The target is gamma-glutamylaminecyclotransferase.

Target sequence: MALVFVYGTLKRGQPNHRVLRDGAHGSAAFRARGRTLEPYPLVIAGEHNIPWLLHLPGSGRLVEGEVYAVDERMLRFLDDFESCPALYQRTVLRVQLLEDRAPGAEEPPAPTAVQCFVYSRATFPPEWAQLPHHDSYDSEGPHGLRYNPRENR

Starting minibinder: MEEYLRQLAELMSQATDENPREVAQKAFAIKEEAGMTVSLFYNGIILFLKLAGKSEELQKKVLEEVEKELILNKL

The two are predicted to dock like this:
């Protein structure tokens, strides 16, 4: 099993989340919400309004997402789904796990950090780094840049 | 698969500054027909362009057009 941090269309409630639930691709189990320990630029770019985590650690914002434990079959599927290594590269980053707490609950001990695989973009047009940096992706969010899947074109 | 890789290699040898989009579109059609993973396809293109002696500038043009095809078919 490997840990994968997803920040874009694979998150719960986002357009491609069903890919993780499809047992034909392998297995994926939700572990926690998470936030990157280091900042990264999360931008929405291109004609299809695709979310990209740019591999510029130390720049941008701490990015919120979700951590999944996946088997080797799902990891291989995700590599191809994310068009690795052509569009995204699978790299590693550290993620602070976030606990869902009831309002008023006592603050837990120091948060747990884990190392996760992530799909990020190492080579990109320089102007992408100047696009608005997000701390969270929602395809229906206030940025107004709706995810444009192939079937809508 | 060996025949499809041969076809891809021959196609990369035909790349010029005049046809990078056409080459990328035909390459993508080979990928789909062969059922290649993106990894095999993309690394194959890089290898075959280098073996055909194509300049780094031309390699970049072809790969940029290949990435456009991959984006269009991501979903």
């Amino acid at each position: 099993m490997a840990l994968v941090f997803v920040y874009g269309t694979l998150k719960r409630g986002q357009p491609n989340h069903r890919v993780l639930r499809d047992g034909a691709h392998g297995s994926a189990a939700f572990r926690a919400r998470g936030r990157t320990l280091e900042p990264y630029p999360l931008v929405i770019a291109g004609e299809h309004n695709i979310p990209w985590l740019l591999h510029l650690p130390g720049s941008g914002r701490l990015v919120e997402g979700e951590v999944y434990a996946v088997d080797e079959r799902m990891l291989r599927f995700l590599d191809d789904f994310e068009s690795c290594p052509a569009l995204y590269q699978r790299t590693v980053l550290r993620v602070q796990l976030l606990e869902d707490r009831a309002p008023g609950a006592e603050e837990p001990p120091a948060p747990t950090a884990v190392q996760c695989f992530v799909y990020s973009r190492a080579t990109f047009p320089p102007e992408w780094a100047q696009l608005p940096h997000h701390d969270s992706y929602d395809s229906e969010g206030p940025h107004g840049l709706r995810y444009n899947p192939r079937e809508n074109r | 698969m060996e025949e499809y890789l041969r076809q891809l290699a021959e196609l990369m040898s035909q790349a010029t500054d005049e046809n990078p989009r056409e080459v990328a579109q035909k390459a993508f059609a080979i990928k789909e027909e062969a059922g290649m993973t993106v990894s095999l396809f993309y690394n194959g293109i890089i290898l075959f362009l280098k073996l055909a002696g194509k300049s780094e500038e031309l390699q970049k043009k072809v790969l940029e057009e290949v990435e456009k095809e991959l984006i269009l078919n991501k979903l």

Every structure and outcome here comes from computer prediction, with nothing measured at the bench.

## Step 1

N43Q/I71Y/L75M gives a large predicted loss against the starting design, our first template. In the template, binder Ile71 rests against target Leu87, Leu75 lies along target Arg150, and Asn43 only grazes target Pro85. The variant cannot be placed reliably on the target, so there are no new contacts to read. A tyrosine ring may be too bulky beside Leu87, but any of the three mutations could be responsible.

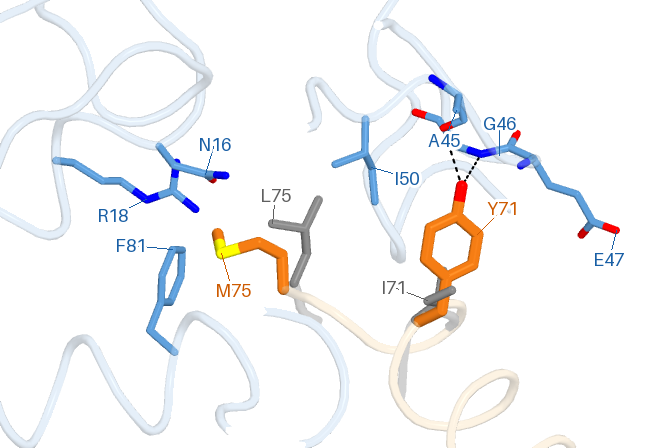
I71Y and L75M near target His48, Ile50 and Phe81, with old side chains gray, new ones orange and target residues blue. Here and below, any dashes link polar atoms that lie close in one sampled model; some don't hold up in repeat predictions, and the text doesn't count them.

## Step 2

For Y42E/N73Y/K74L, the predicted effect is strongly negative, and the binding mode is uncertain. Binder Tyr42 had covered target Ala86, Asn73 had hydrogen-bonded to target Arg150, and Lys74 had paired with target Glu82 while lying against Tyr88. The mutations trade an aromatic surface for a charge and remove polar groups that had partners, so several explanations compete.

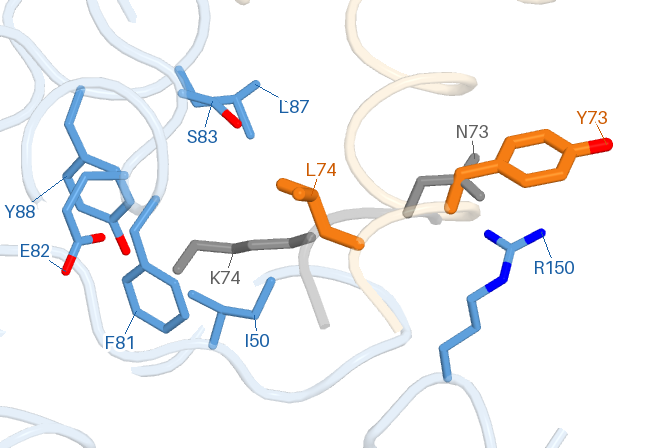
K74L and N73Y, overlaid on the template's pose, near target Glu82, Tyr88 and Arg150.

## Step 3

Y42Q/I71L/K74Q also brings a large predicted loss, with no dependable model of the complex. Glutamine can hydrogen-bond, but it supplies neither the ring that binder Tyr42 sets against target Ala86 nor the charge that Lys74 offers target Glu82. Leucine keeps position 71 hydrophobic while changing the shape presented to target Leu87.

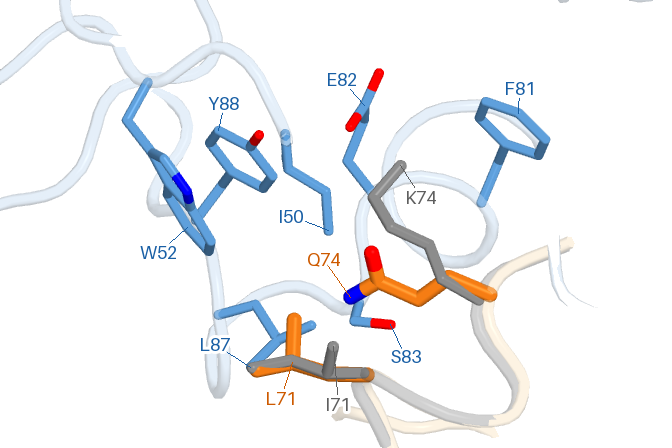
K74Q and I71L, overlaid on the template's pose, near target Glu82, Leu87 and Tyr88.

## Step 4

With I71T/L72H the prediction is essentially unchanged, and the template stays. Binder Thr71 gives up the packing on target Leu87, while His72, replacing a leucine that made little contact, hydrogen-bonds to target His48 and leans on Arg153. Both new residues bond to target Arg153 through their backbones. Nearby, binder Lys74 switches from target Glu82 to Asp80, and Asn73 lets go of target Arg150. The contacts gained and lost appear to cancel.

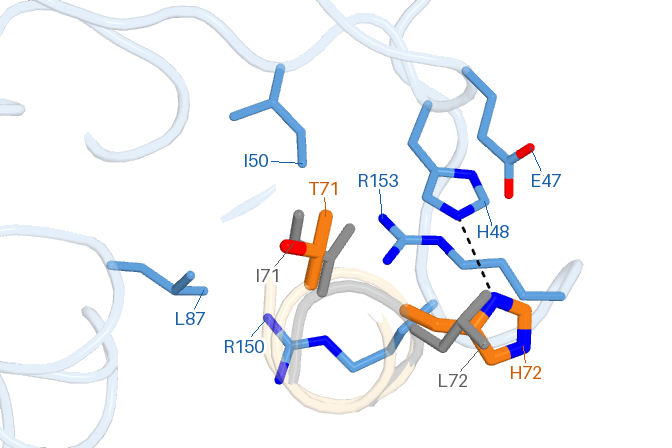
I71T and L72H near target His48, Leu87 and Arg153.

## Step 5

A large predicted loss follows V38H/E67R/K74Y, which has no trustworthy docked structure. Binder Val38 had packed on target Ser83 and bonded through its backbone to Asp80. Binder Glu67 and Lys74 had formed salt bridges with target Arg121 and Glu82, respectively. Neither bridge is possible with the new side chains, and an arginine at 67 could be repelled by target Arg121.

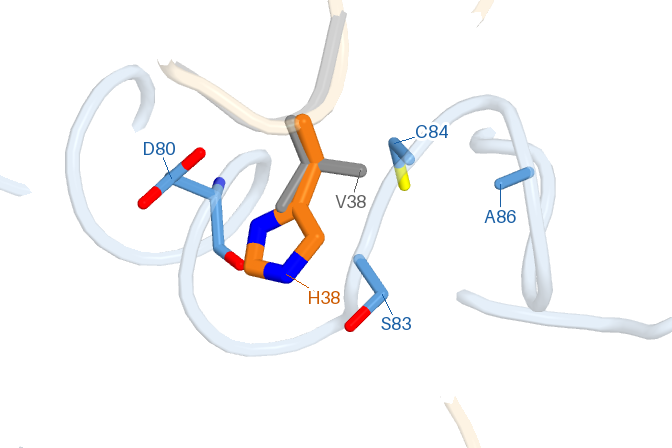
V38H near target Asp80 and Ser83.

## Step 6

E67Q/I71V/K74R produces a predicted gain and becomes the template. Binder Gln67 loses the salt bridge to target Arg121 but keeps its packing on Leu87 and hydrogen-bonds to the backbone of Ala86. An amide can donate a hydrogen bond to a backbone carbonyl, which a charged glutamate cannot.

Binder Val71 still touches target Leu87, and Arg74 engages target Asp80, by salt bridge and by a bond to its backbone, in place of Glu82. The backbones of binder residues 71 and 75 now reach target Arg153, while Asn73 releases target Arg150. The gain belongs to the three mutations together.

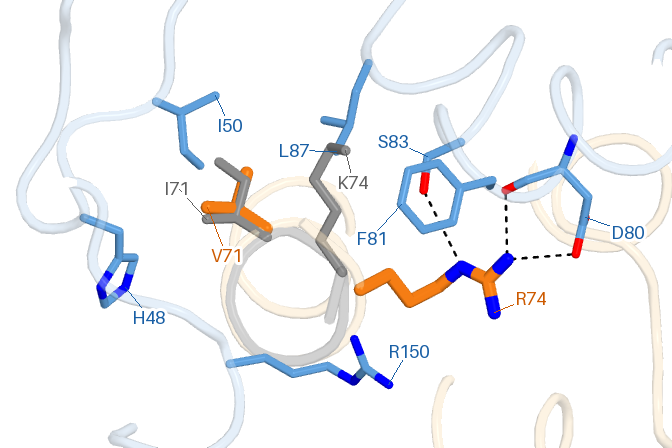
K74R and I71V near target Asp80, Leu87 and Arg150.

## Step 7

The predicted effect of S39M/V71L/L75K is negative. Binder Met39 adds packing on target Pro85, and Leu71 extends to target Trp52. In this template, however, binder Leu75 nestles among target Ile50, Trp52, Glu82, Leu87 and Tyr88, with backbone bonds to Tyr147 and Arg153. Lys75 loses these contacts and puts its positive charge beside target Arg150. Lost burial and charge repulsion plausibly outweigh the added packing.

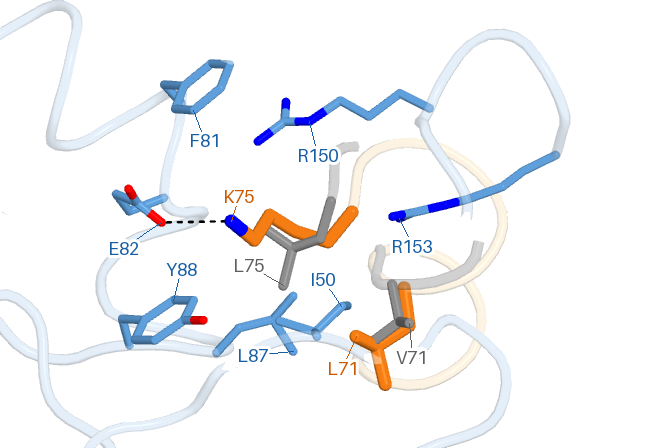
L75K and V71L near target Ile50, Leu87 and Arg150.

## Step 8

L70D/L72E/N73W leads to a large predicted loss and leaves the binder's placement unresolved. Binder Leu70 had packed on target Leu87 and Leu72 on target Arg153, while Asn73 only brushed target Arg150. An aspartate at 70 would be a poor neighbor for a leucine, since burying a carboxylate means stripping away its water. That is one candidate cause among three substantial changes.

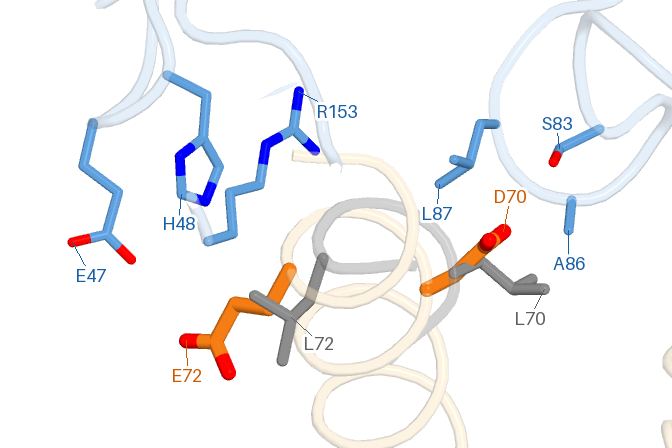
L72E and L70D, overlaid on the template's pose, near target Glu47, Leu87 and Arg153.

## Step 9

V71I/L72K yields a predicted gain, and both mutations pass into the template. Restoring isoleucine lets binder residue 71 reach target Trp52 while keeping its packing on Leu87 and its backbone bond to Arg153. Binder Lys72 has less contact than the leucine did, merely skimming target Arg150 and Arg153, and Leu75 loses its backbone bond to that same Arg153. Fuller hydrophobic packing at 71 is a reasonable explanation, though the contacts show no benefit from the lysine.

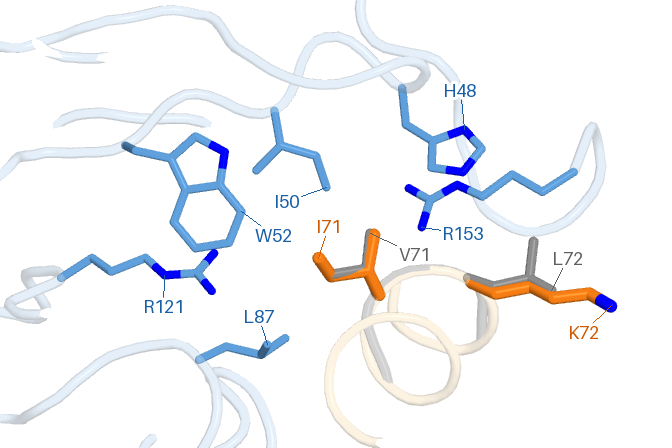
V71I and L72K near target Trp52, Leu87 and Arg153.

## Step 10

Q67E/K72E causes a large predicted loss. Binder Gln67 had hydrogen-bonded to both target Arg121 and the Ala86 backbone; glutamate forms a salt bridge with the former but drops the latter. Binder Glu72 gains bonds to target His48 and Arg153, yet sits near the like charge of target Glu47. A new salt bridge is thus no guarantee of improvement, and the missing backbone bond, the repulsion or both may matter more.

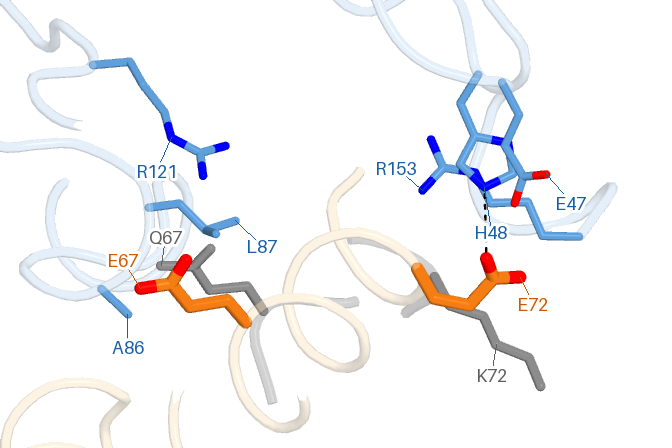
Q67E and K72E near target Glu47, Ala86 and Arg121.

## Step 11

For S39N/Q67L, the result is a predicted loss. Binder Leu67 packs on target Ala86 and Leu87 but cannot make the glutamine's hydrogen bonds. Binder Asn39 touches target Pro85 and lacks the backbone-to-backbone bond that Ser39 made with target Cys84. Binder Ile71 also slips off target Trp52. Hydrophobic contact at these sites seems a poor exchange for well-placed hydrogen bonds.

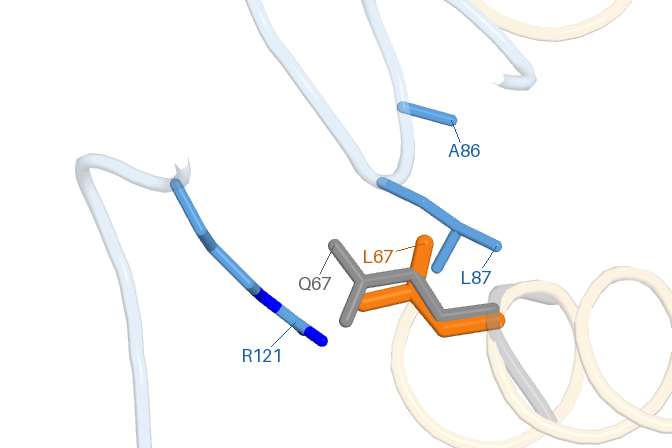
Q67L near target Ala86, Leu87 and Arg121.

## Step 12

The predicted effect of Y42R/N43T/L70I is strongly negative, with no convincing arrangement of the two proteins. In the template, binder Tyr42 covers target Pro85 and Ala86, Leu70 meets target Leu87, and Asn43 is peripheral. Every replacement of Tyr42 so far has accompanied a large loss. This suggests that its ring suits the small nonpolar patch, although other mutations were always present.

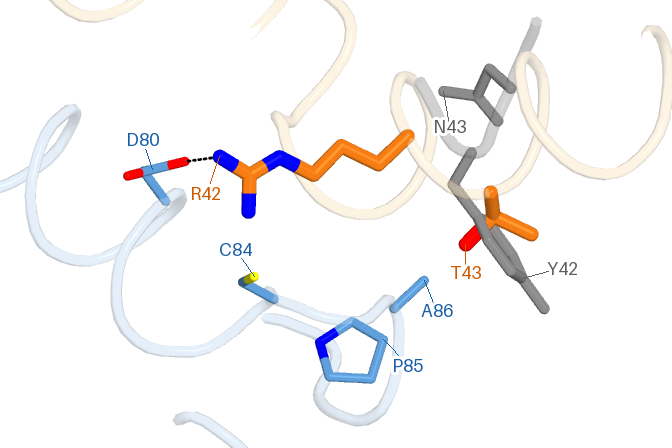
Y42R and N43T near target Pro85 and Ala86.

## Step 13

S39A/R74M is neutral in the prediction and is not carried forward. Binder Ala39 loses the backbone bond to target Cys84. Binder Arg74, which in this template pairs with target Glu82, gives way to a methionine that packs on target Ile50, Leu87 and Tyr88 and keeps the backbone bond to Arg153. A positive charge at 74 therefore looks dispensable if a long, flexible side chain can supply packing instead.

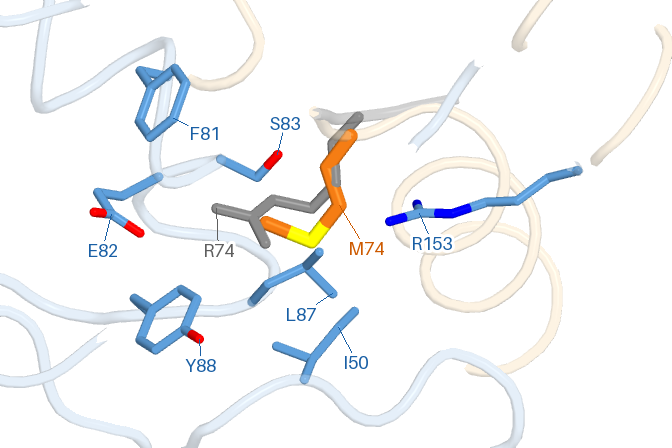
R74M near target Ile50, Glu82, Leu87 and Tyr88.

## Step 14

T37H/V38T/N73S comes out as a predicted loss. Binder His37 reaches target Arg76, Asp79 and Asp80, where threonine hardly made contact, and Thr38 adds a side-chain hydrogen bond to target Asp80. Elsewhere, binder Ser73 loses the backbone bond to target Arg150, Gln67 parts from target Arg121, and Ile71 leaves target Trp52. Binder Arg74 moves from target Glu82 to Asp80. The new contacts may come at the expense of the fit along the binder's last helix.

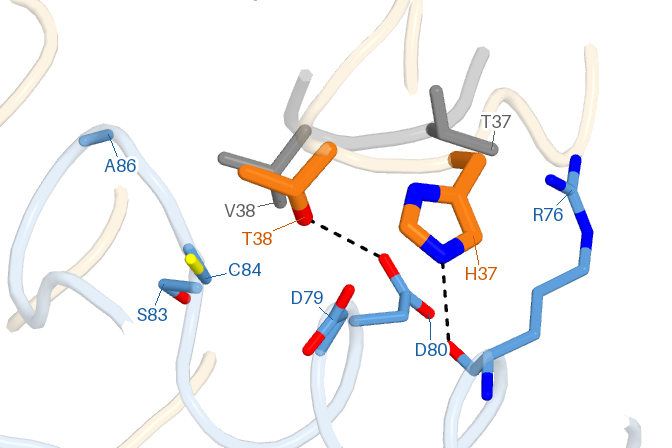
V38T and T37H near target Arg76, Asp79 and Asp80.

## Step 15

With T37D/V38T/L75A, the predicted loss is large. Binder Thr38 again bonds to target Asp80, which Asp37 scarcely reaches. Binder Leu75 in this template packs on target Phe81 and Arg150 and bonds through its backbone to Tyr147; alanine gives up nearly all of this. Binder Ile71 loses target Trp52, and Arg74 approaches the like charge of target Arg150. A methyl group may be too small to anchor the end of the chain.

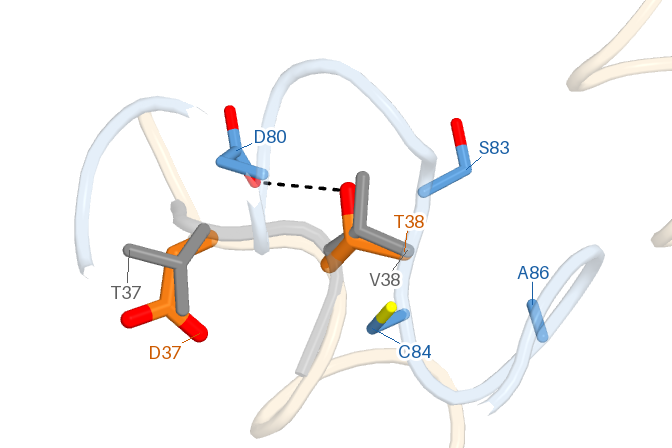
V38T and T37D near target Asp80 and Ser83.

## Step 16

V38H/K72E/L75Q has a negative predicted effect. Binder His38 adds hydrogen bonds to target Asp80 and Ser83. Binder Gln75 keeps the leucine's contacts with target Phe81 and Tyr147 but loses Arg150, against which binder Asn73 now packs. Binder Glu72 again bonds to target His48 and Arg153 while lying close to Glu47. The recurring repulsion is a suspect, as is a polar side chain against the target's Phe81 ring.

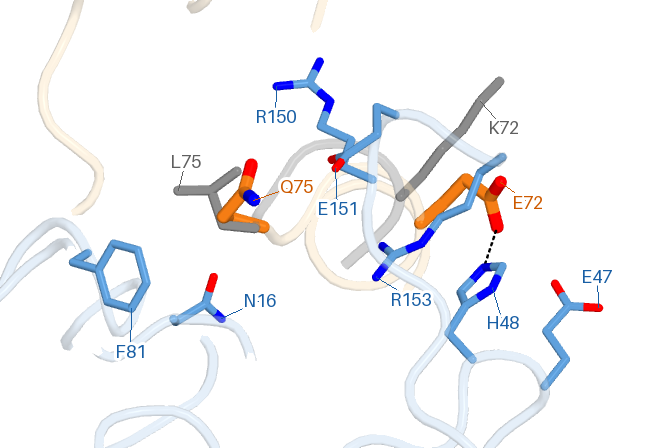
L75Q and K72E near target Glu47, His48 and Phe81.

## Step 17

A predicted loss accompanies Q67E/I71L/R74E. Binder Glu67 again gains the salt bridge to target Arg121 and forfeits the bond to Ala86. Binder Leu71 retains its packing and adds a backbone bond to target His48. Binder Glu74 hydrogen-bonds to target Ser83 but cannot pair with Glu82, and Leu75 shifts from target Phe81 toward Ile50, Trp52 and Glu82. Unlike methionine, glutamate at 74 offers no replacement packing and brings negative charge to an acidic region, which may contribute.

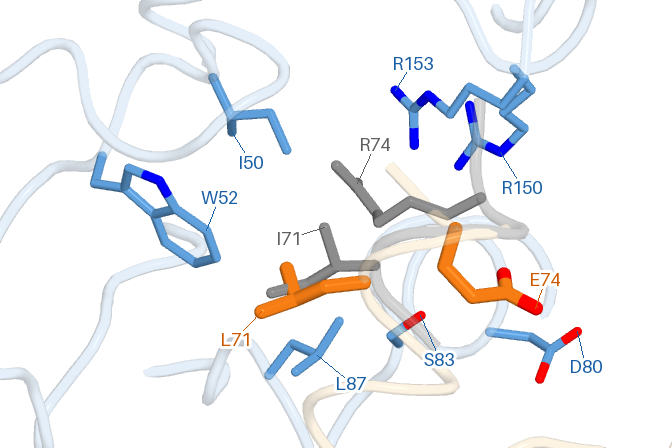
R74E and I71L near target Trp52, Asp80, Ser83 and Leu87.

## Step 18

E32Q/F41W/L75P gives a predicted gain and becomes the template. Binder positions 32 and 41 make no lasting contact with the target before or after. Binder Pro75 gives up packing on target Arg150, keeps Phe81 and the backbone bond to Tyr147, and adds a backbone bond to target Asn16. The backbone of binder Lys72 also reaches target Arg153. Proline's ring may hold the terminus in a useful orientation while providing nonpolar surface, though the other mutations could help indirectly through the binder's fold.

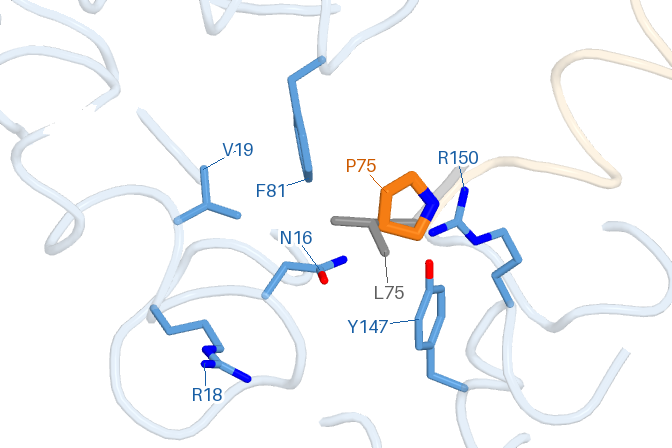
L75P near target Asn16, Phe81 and Tyr147.

## What the target wants

The best design overall is the template from step 18. It carries E32Q/F41W/E67Q/L72K/K74R/L75P, has a confidently modelled interface and shows a large predicted gain over the start.

Final sequence: MEEYLRQLAELMSQATDENPREVAQKAFAIKQEAGMTVSLWYNGIILFLKLAGKSEELQKKVLEEVQKELIKNRP

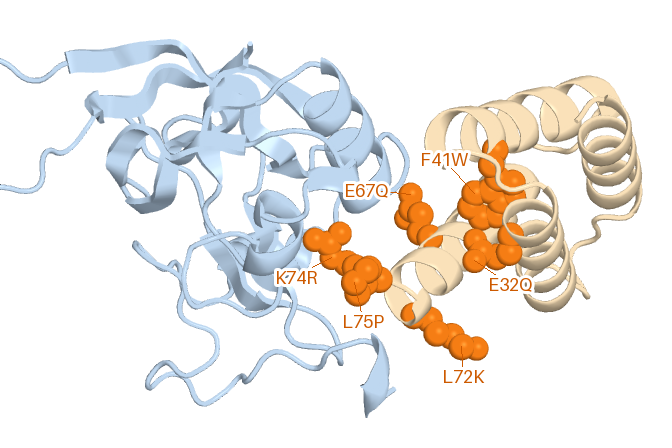
The final complex, with the target pale blue, the binder pale orange and side chains that differ from the start as orange spheres.

The predictions favor a binder whose last helix and tail carry most of the interface, though mutations always came in groups and each preference is an inference. Binder Leu70 and Ile71 provide hydrophobic cover for target Leu87, with Ile71 also reaching Trp52. At binder position 67, glutamine can bond to both target Arg121 and the Ala86 backbone. On the preceding helix, the predictions favor keeping Val38 against target Ser83, a small residue at 39, and aromatic Tyr42 over target Ala86.

At binder position 74 they favor a long side chain: arginine pairs with target Glu82 and packs on Ile50 and Tyr88, and methionine is tolerated. At 75 they favor proline, or otherwise leucine, against target Phe81. The backbone of binder residues 71 to 75 should stay within hydrogen-bonding reach of target Asn16, Tyr147, Arg150 and Arg153.

The predictions argue against glutamate at binder position 72 near target Glu47 or at 74 near Glu82, lysine at 75 beside target Arg150, and trimming 75 to alanine. They also discourage adding polar contacts around target Asp80 at the cost of the packing along the binder's last helix.